# Fitting a nanobody to the strands of a DUF4367 protein

A phenylalanine sits on one of this target's strands, offering an aromatic surface in a site that also holds tyrosines, a cysteine and several acidic side chains. The target is a DUF4367 domain-containing protein from a bioreactor metagenome, and the binder is a 121-residue nanobody. Every structure and outcome here comes from computation, with nothing measured at the bench.

Target sequence: MGTSRYDIHEIPEASPGAPDETEIKLSTLDEIPNYIDVPFLYLRGENFEVVEILLTTYSYRKPGFTIEYYMEDTDIALYEQWPSDDQKHITLGFEGEYISYTLPNGNTLEGSYFKEDESFSAAVLINDMVFCIFANDVPSIDTMYEILDSLTWSN

Starting nanobody: EVQLVESGGGLVQPGGSLRLSCAASGRTFGLPVIGWFRQAPGKGRELVASINLFTRSTYYPDSVEGRFTISRDNAKRMVYLQMNSLRAEDTAVYYCAARKSPFPGGPYSYWGQGTQVTVSS

A model of the two together, with the target as the first chain:
């Protein structure tokens, strides 16, 4: 069996809050290394207010997490997961204005800026990590780049 | 805090149409997936449509595909479910729900109170 592409799409759910998953709210970014022993991305800057950090634990794999930020009128969410081997490929549909951005470690983040929605989404697979960023109320592509320029590795 | 409020339910004849609305209010942060669920009396909740705002994709189960359409208006913070060719088995309370993760399989964390749809002669 060849490598499968990981598609982000809905599947039917049996019920909310599956028993083998636990969500934990963290108070600060400094708590993330207590659960995640590898580098992760965050937004560095005094203009980013951390609104929520949500860790999702699993019985069968490394935890994932979400960091939600507010930057004045802009809402930003970072999603970071280390999925199982059969889910490490990601295929995203890219509509709107295509963007390509080189992260500090050289990997390429790809996605779209949607001018009519004032939003952008982008993703990258880095070895074992799937990283996604989603932002609303992004008035221009310049604002998008301001956000992306603030992405920083934890170590 | 995010609040979801459904509207647009009602009584309709078989073959008819209804458009449900879901208004999102409050301080919104990263709600990439919004879905419509339904629950008939004595049954569990069933996902009937979802829209992933991160990937810009939609999902429908076979039971409603071709009849139901989910859409959104981001500026108004509204999500809609257009239901056409309604059947008696579509009778249910319809719920709008939201999920904070774009990844499949995650739980829906925010729920509205529901709106009744009744399809009968």
């Amino acid at each position: 069996m060849g490598t499968s592409r990981y598609d982000i799409h809905e599947i039917p759910e049996a019920s909310p809050g599956a028993p083998d998953e636990t969500e934990i709210k963290l108070s600060t970014l400094d708590e993330i290394p207590n659960y995640i022993d590898v580098p992760f991305l965050y937004l560095r800057g005094e203009n980013f207010e951390v609104v929520e950090i949500l860790l999702t634990t699993y019985s069968y794999r490394k935890p994932g997490f979400t960091i939600e930020y507010y930057m004045e009128d802009t809402d930003i969410a970072l999603y970071e997961q280390w999925p199982s081997d059969d889910q490490k490929h990601i295929t995203l549909g890219f509509e709107g204005e295509y963007i390509s951005y080189t992260l500090p470690n050289g990997n390429t983040l790809e996605g779209s800026y949607f001018k009519e929605d004032e939003s952008f989404s982008a993703a990258v697979l880095i070895n074992d990590m799937v990283f996604c960023i989603f932002a609303n109320d992004v008035p221009s592509i310049d604002t998008m780049y301001e956000i992306l320029d603030s992405l920083t590795w934890s170590n | 805090e995010v609040q979801l409020v459904e509207s647009g339910g009602g009584l309709v004849q078989p073959g008819g149409s209804l458009r449900l609305s879901c208004a999102a209010s409050g301080r919104t942060f990263g709600l990439p997936v919004i879905g419509w669920f339904r629950q008939a009396p004595g049954k569990g909740r069933e996902l009937v449509a979802s829209i992933n705002l991160f990937t810009r994709s939609t999902y429908y189960p076979d039971s409603v595909e071709g009849r139901f359409t989910i859409s959104r208006d981001n500026a108004k913070r509204m999500v809609y479910l257009q239901m056409n060719s309604l059947r008696a088995e579509d009778t249910a309370v319809y719920y709008c729900a939201a999920r904070k993760s774009p990844f499949p399989g995650g739980p829906y964390s925010y729920w509205g109170q529901g709106t009744q749809v009744t399809v009968s002669s």

Numbering runs sequentially along each chain rather than following an antibody scheme. Each step mutates the nanobody's parent sequence, meaning the best design so far, and is compared with it.

## The CDR2 and CDR3 loops

In the model, does p.Leu53Ile + p.Arg56Tyr tighten or loosen the complex? It loosens it greatly. In the parent, CDR2's Leu53 lies against target Phe134, while Arg56 rests on target Phe114, hydrogen-bonds to Ser119 and forms a salt bridge with Asp117. The variant cannot be placed reliably. Tyrosine cannot supply that positive charge, though either mutation could be responsible.

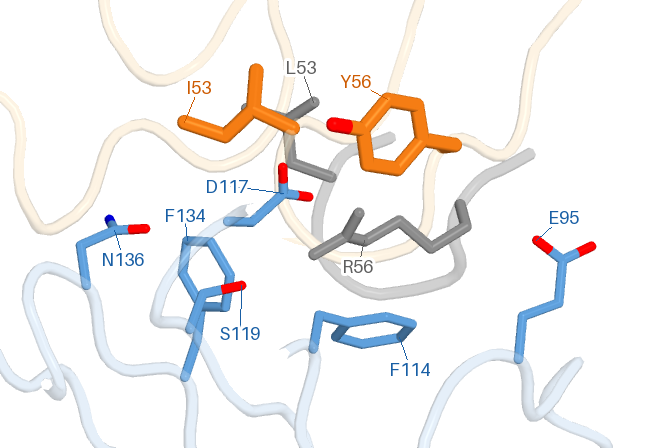
Here p.Leu53Ile + p.Arg56Tyr is overlaid on the parent's pose near target Asp117 and Phe134, with old side chains gray, new ones orange and target residues blue. Each close-up shows one of several predicted models, with close polar atoms joined by dashes; the discussion ignores those that don't recur across predictions.

Does p.Pro102Gly + p.Phe103Pro leave the target bound more firmly? No, far less firmly, by prediction. Both original CDR3 residues touch target Tyr79, and Phe103 also reaches Gln81, Val130 and Cys132. Again no trustworthy pose emerges. Removing an aromatic ring while altering backbone flexibility may be too disruptive.

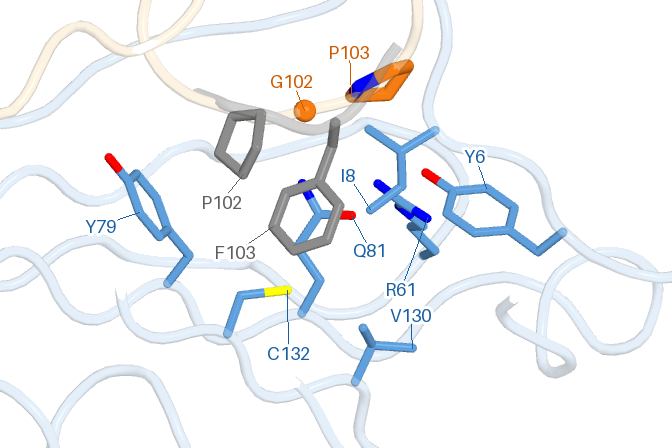
The p.Pro102Gly + p.Phe103Pro variant is overlaid on the parent's pose beside target Tyr79, Gln81 and Cys132.

Would p.Phe54Pro + p.Arg99Asn be an upgrade? Yes, a predicted upgrade, and it becomes the parent. CDR2's Phe54 spreads across a patch including target Leu92, Cys132 and Phe134. Proline covers less but keeps Phe134 and the backbone hydrogen bond to target Ser121. In CDR3, Asn99 gives up arginine's salt bridge to target Glu10. The nanobody repositions, bringing its Lys100 to target Glu21 and its Tyr110 to target Glu23, which may outweigh the losses.

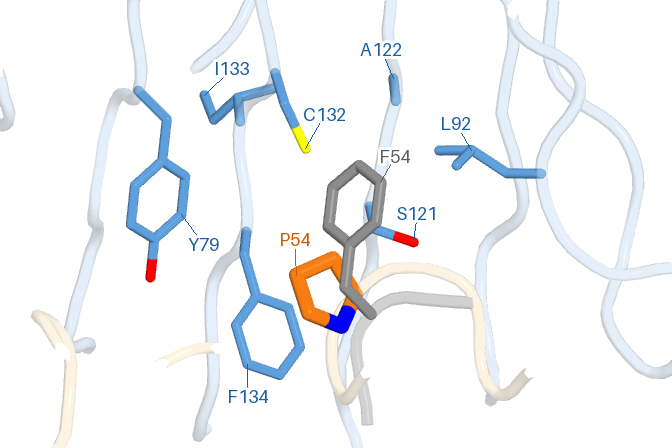
The p.Phe54Pro site is shown with target Ser121, Cys132 and Phe134.

## The patch around target Phe134

Which is predicted to bind more tightly, p.Phe29Leu + p.Pro104Thr or the parent sequence? The variant, so both mutations carry forward. In CDR1, leucine trades phenylalanine's contacts with target Glu68 and Tyr79 for Ile76, Ala77 and Phe134, nonpolar company that suits it. In CDR3, Thr104 leaves proline's target partners Tyr6 and Gln87, hydrogen-bonding to Tyr58 and touching Gln81 as the pose moves. Either change could account for the gain.

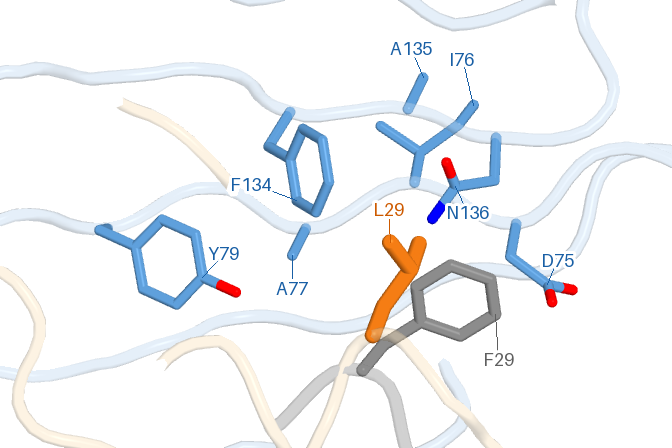
The p.Phe29Leu site is shown with target Ile76, Ala77 and Phe134.

Is p.Pro54Tyr a gain, a loss or neutral? A large predicted loss. Tyrosine still touches target Phe134 but loses proline's contact with Tyr79 and its backbone bond to Ser121. The nanobody's Leu53 also slips off Phe134, suggesting that the bulky ring unseats the loop.

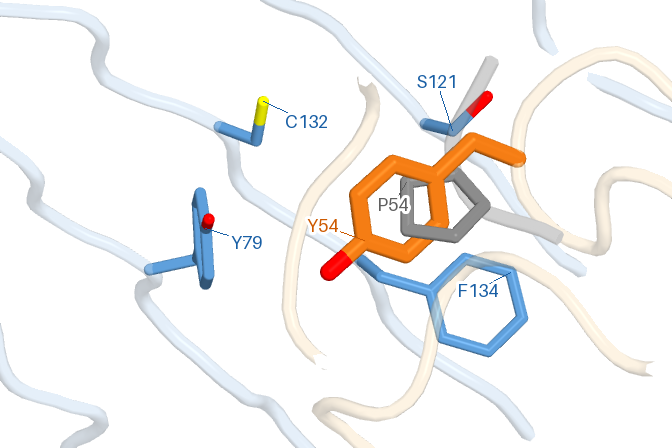
The p.Pro54Tyr site is shown with target Tyr79, Ser121 and Phe134.

How would p.Pro54Phe + p.Gly106Thr change engagement with the target? It weakens modelled engagement sharply. Phe54 recovers its broad patch, while CDR3's Thr106, like glycine, only grazes the target. The nanobody shifts, pulling its Leu53 off target Phe134 and its Phe103 off target Tyr79. Extra contact at one position may come at the expense of others, although Thr106 could share the blame.

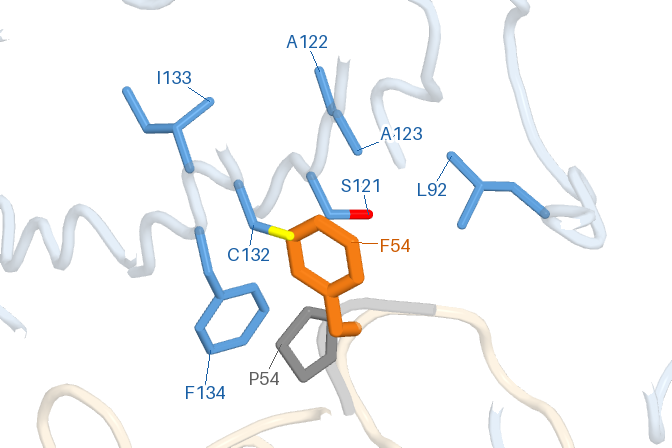
The p.Pro54Phe site is shown with target Leu92, Cys132 and Phe134.

## Along CDR3 and over to CDR1

Does p.Ser101Leu tighten or loosen the modelled complex? It tightens it, and joins the parent sequence. Serine in this CDR3 position hardly meets the target, whereas leucine settles against target Gly64, Phe65 and Gln81. Glycine's lack of a side chain plausibly leaves room for a hydrophobic group. In the adjusted pose, the nanobody's Lys100 also pairs with target Glu23.

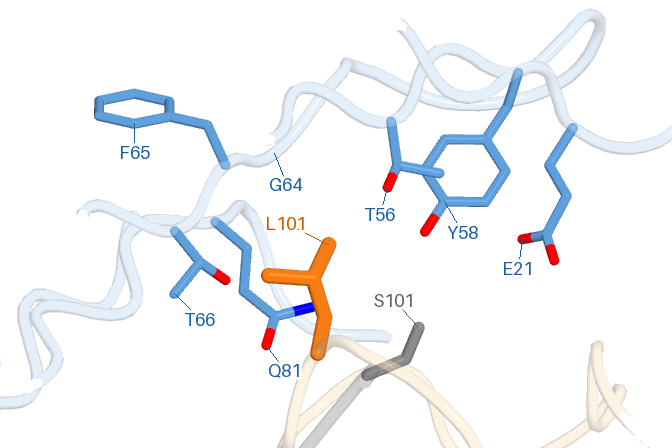
The p.Ser101Leu site is shown with target Gly64, Phe65 and Gln81.

Is the target held more firmly with p.Gly106Phe? No, about as firmly in the prediction, so glycine stays. Where glycine just brushes target Arg61, Phe106 makes a backbone hydrogen bond to it and packs against Ile8, Ile11 and Pro12. The contacts do not explain why this brings no benefit.

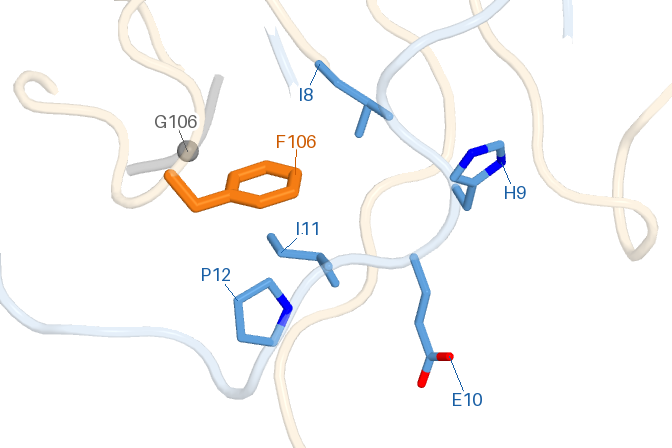
The p.Gly106Phe site is shown with target Ile8, Ile11 and Pro12.

Suppose p.Leu29Val goes in: is that an upgrade? More of a wash, the model says, and leucine remains. Valine exchanges target Ile76 for Glu68 but keeps Asp75, Ala77, Phe134 and a backbone bond to Tyr79. Either branched aliphatic side chain apparently suits this spot.

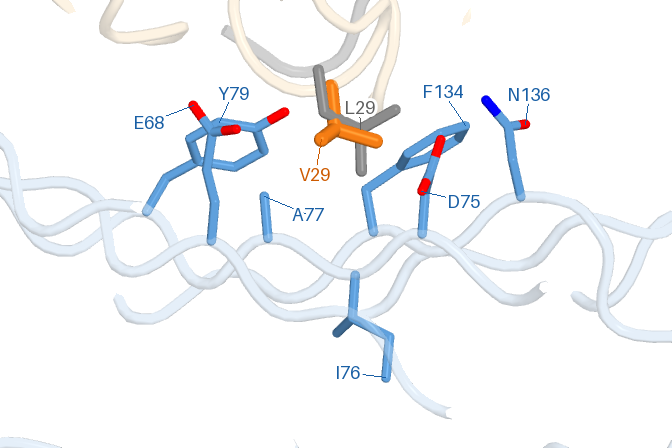
The p.Leu29Val site is shown with target Asp75, Ala77 and Phe134.

## From target Leu92 to Gln81 and Cys132

Between p.Thr55Asp + p.Pro107Leu and the parent, which holds tighter? The parent, by a wide computed margin. CDR2's Thr55 rests on target Leu92, an unwelcoming neighbor for a charge, and aspartate contacts Thr91 instead. In CDR3, Leu107 engages target Tyr58 and Tyr60, where proline only skims Tyr60. However, the nanobody's Phe103 loses target Cys132 and its Thr104 loses a hydrogen bond to target Gln81, so the damage may extend beyond the mutated positions.

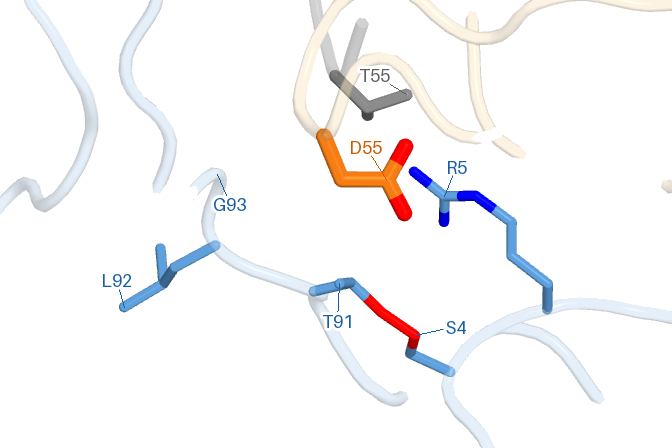
The p.Thr55Asp site is shown with target Thr91 and Leu92.

Should p.Phe103Ser count as gain, loss or neutral? A heavy loss in the model. The parent's Phe103 nestles among target Gln81, Pro83, Ile90, Val130 and Cys132, with backbone hydrogen bonds to Gln81 and Ser84. Serine retains only a glancing contact with target Gln87. This lone mutation suggests that the largely hydrophobic patch needs a substantial nonpolar partner.

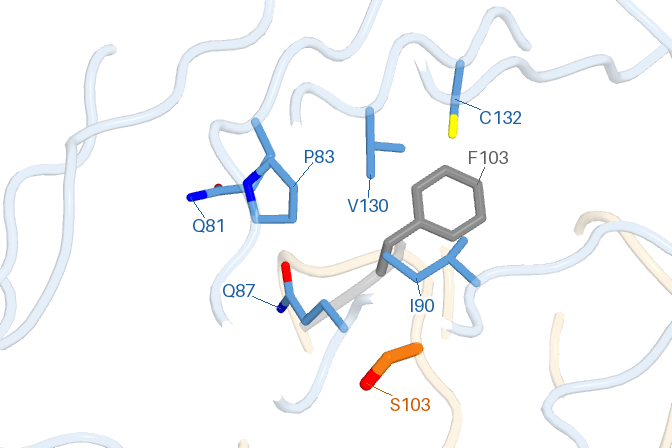
The p.Phe103Ser site is shown with target Pro83, Ile90, Val130 and Cys132.

What does p.Pro102Gln + p.Pro107Ile do to engagement? It is predicted to weaken it greatly. Gln102 keeps target Tyr79 and adds Cys132, while Ile107 leaves the edge of Tyr60 for Glu21. Nearby, the nanobody's Leu101 loses target Gly64 and its Thr104 loses a backbone bond to target Arg61. Without these prolines, CDR3 may hold its shape less well.

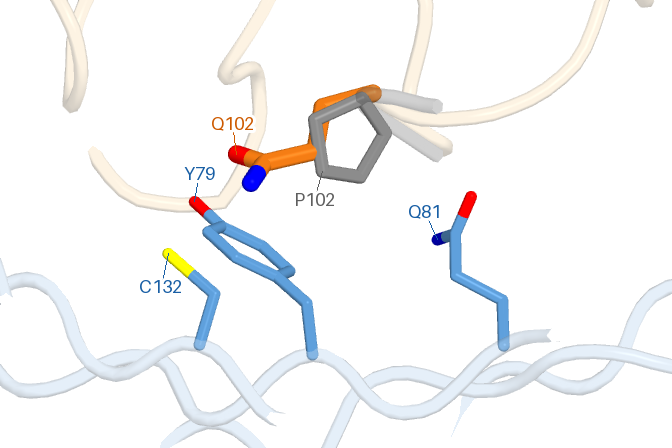
The p.Pro102Gln site is shown with target Tyr79, Gln81 and Cys132.

Does the computed complex tighten or loosen with p.Pro32Leu + p.Phe103Tyr? It loosens drastically. CDR1's Pro32 normally leans on target Tyr79, and Phe103 occupies its hydrophobic patch, but the variant has no dependable pose. Tyrosine's hydroxyl may fit that patch poorly, or leucine may distort CDR1.

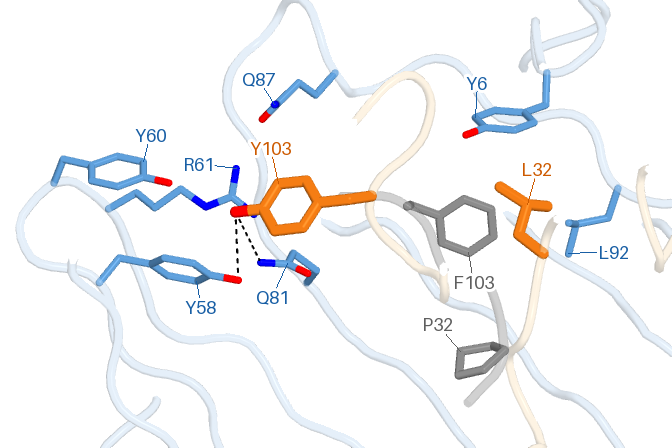
The p.Pro32Leu + p.Phe103Tyr variant is shown with target residues including Tyr58, Gln81 and Leu92.

Would p.Pro54Met give a firmer hold? No, a much weaker one is predicted. Methionine keeps proline's target partners Ser121, Cys132 and Phe134 and adds Tyr79. Yet the pose shifts, separating the nanobody's Arg27 from target Glu68 and its Leu29 from target Phe134. As with the aromatic replacements, a larger side chain here seems to disturb contacts elsewhere.

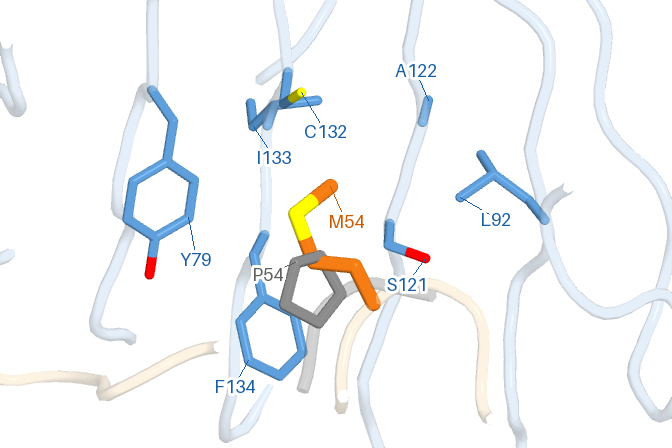
The p.Pro54Met site is shown with target Tyr79, Cys132 and Phe134.

## Between target Phe134 and Glu68

Is swapping in p.Leu53Met an upgrade? No, the predictions are about level, and leucine is kept. Both side chains lie against target Phe134, so one flexible hydrophobic group can apparently stand in for the other.

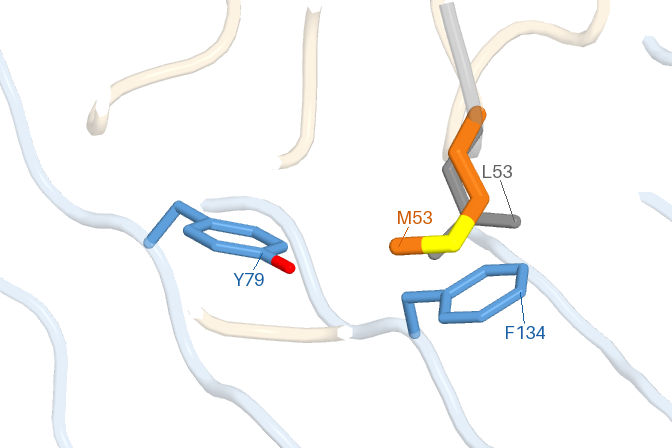
The p.Leu53Met site is shown with target Tyr79 and Phe134.

Which binds better, p.Arg27Leu + p.Leu29Met or the parent? The parent is predicted to. CDR1's Arg27 packs against target Val51, forms a salt bridge with Glu68 and hydrogen-bonds to Tyr70, whereas Leu27 finds no stable partner. Met29 gains target Glu68 but loses Phe134 and the backbone bond to Tyr79. Both changes remove plausible anchors.

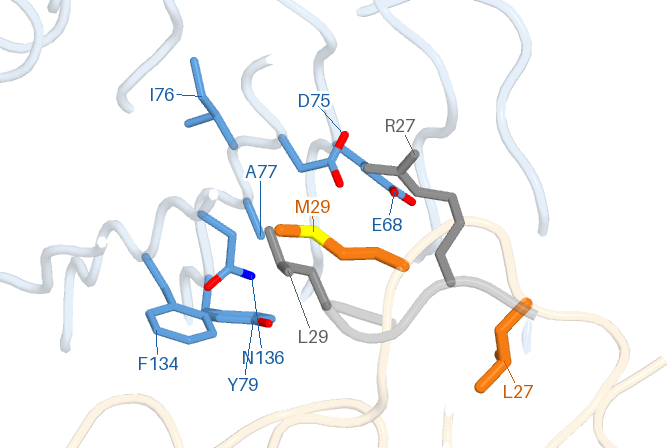
The p.Arg27Leu + p.Leu29Met variant is shown with target Glu68, Ala77 and Phe134.

Where does p.Arg27Asn + p.Leu53Lys fall: gain, loss or neutral? It is a predicted loss. Short, uncharged Asn27 only brushes target Val51, Glu52 and Glu68, while Lys53 preserves leucine's contact with target Phe134. Both arginine replacements sacrifice the salt bridge, hinting that it matters, though neither is tested alone.

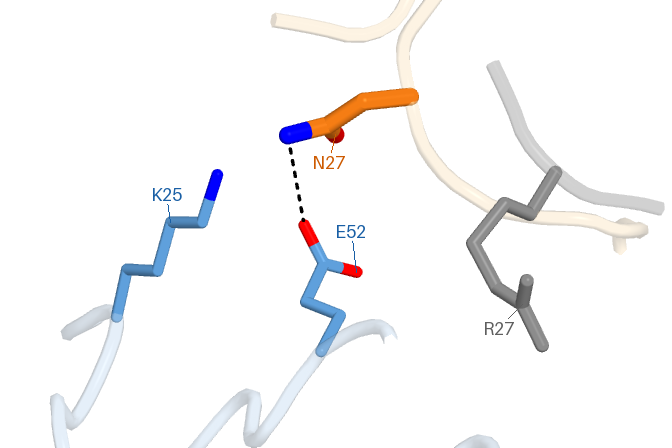
The p.Arg27Asn site is shown near target Lys25 and Glu52, with the parent overlaid on the new pose.

## The whole interface

The best design carries p.Phe29Leu + p.Phe54Pro + p.Arg99Asn + p.Ser101Leu + p.Pro104Thr. It is predicted to bind far better than the starting nanobody, with a confidently modelled interface.

Final nanobody: EVQLVESGGGLVQPGGSLRLSCAASGRTLGLPVIGWFRQAPGKGRELVASINLPTRSTYYPDSVEGRFTISRDNAKRMVYLQMNSLRAEDTAVYYCAANKLPFTGGPYSYWGQGTQVTVSS

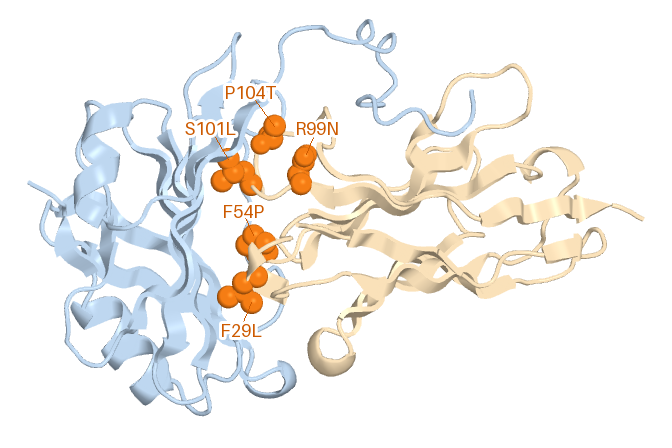
The final complex shows the target in pale blue and the nanobody in pale orange, with side chains that differ from the start as orange spheres.

The predictions favor well-fitted nonpolar side chains on this target's strands. On the nanobody, that means phenylalanine at 103 against target Ile90, Val130 and Cys132, and leucine at 101 over target Gly64 and Phe65. Around target Phe134, they favor compact proline at 54, leucine or valine at 29, and leucine or methionine at 53.

Positive charges complete the modelled interface: the nanobody's Arg27, Arg56 and Lys100 meet target Glu68, Asp117 and Glu23, respectively. The predictions also lean toward keeping those charges, Thr55, the hydrogen-bonding Thr104 and the prolines at 32, 102 and 107, though none is tested in isolation. They argue against bulk at 54, a small polar residue at 103, and assuming that more contact means tighter predicted binding.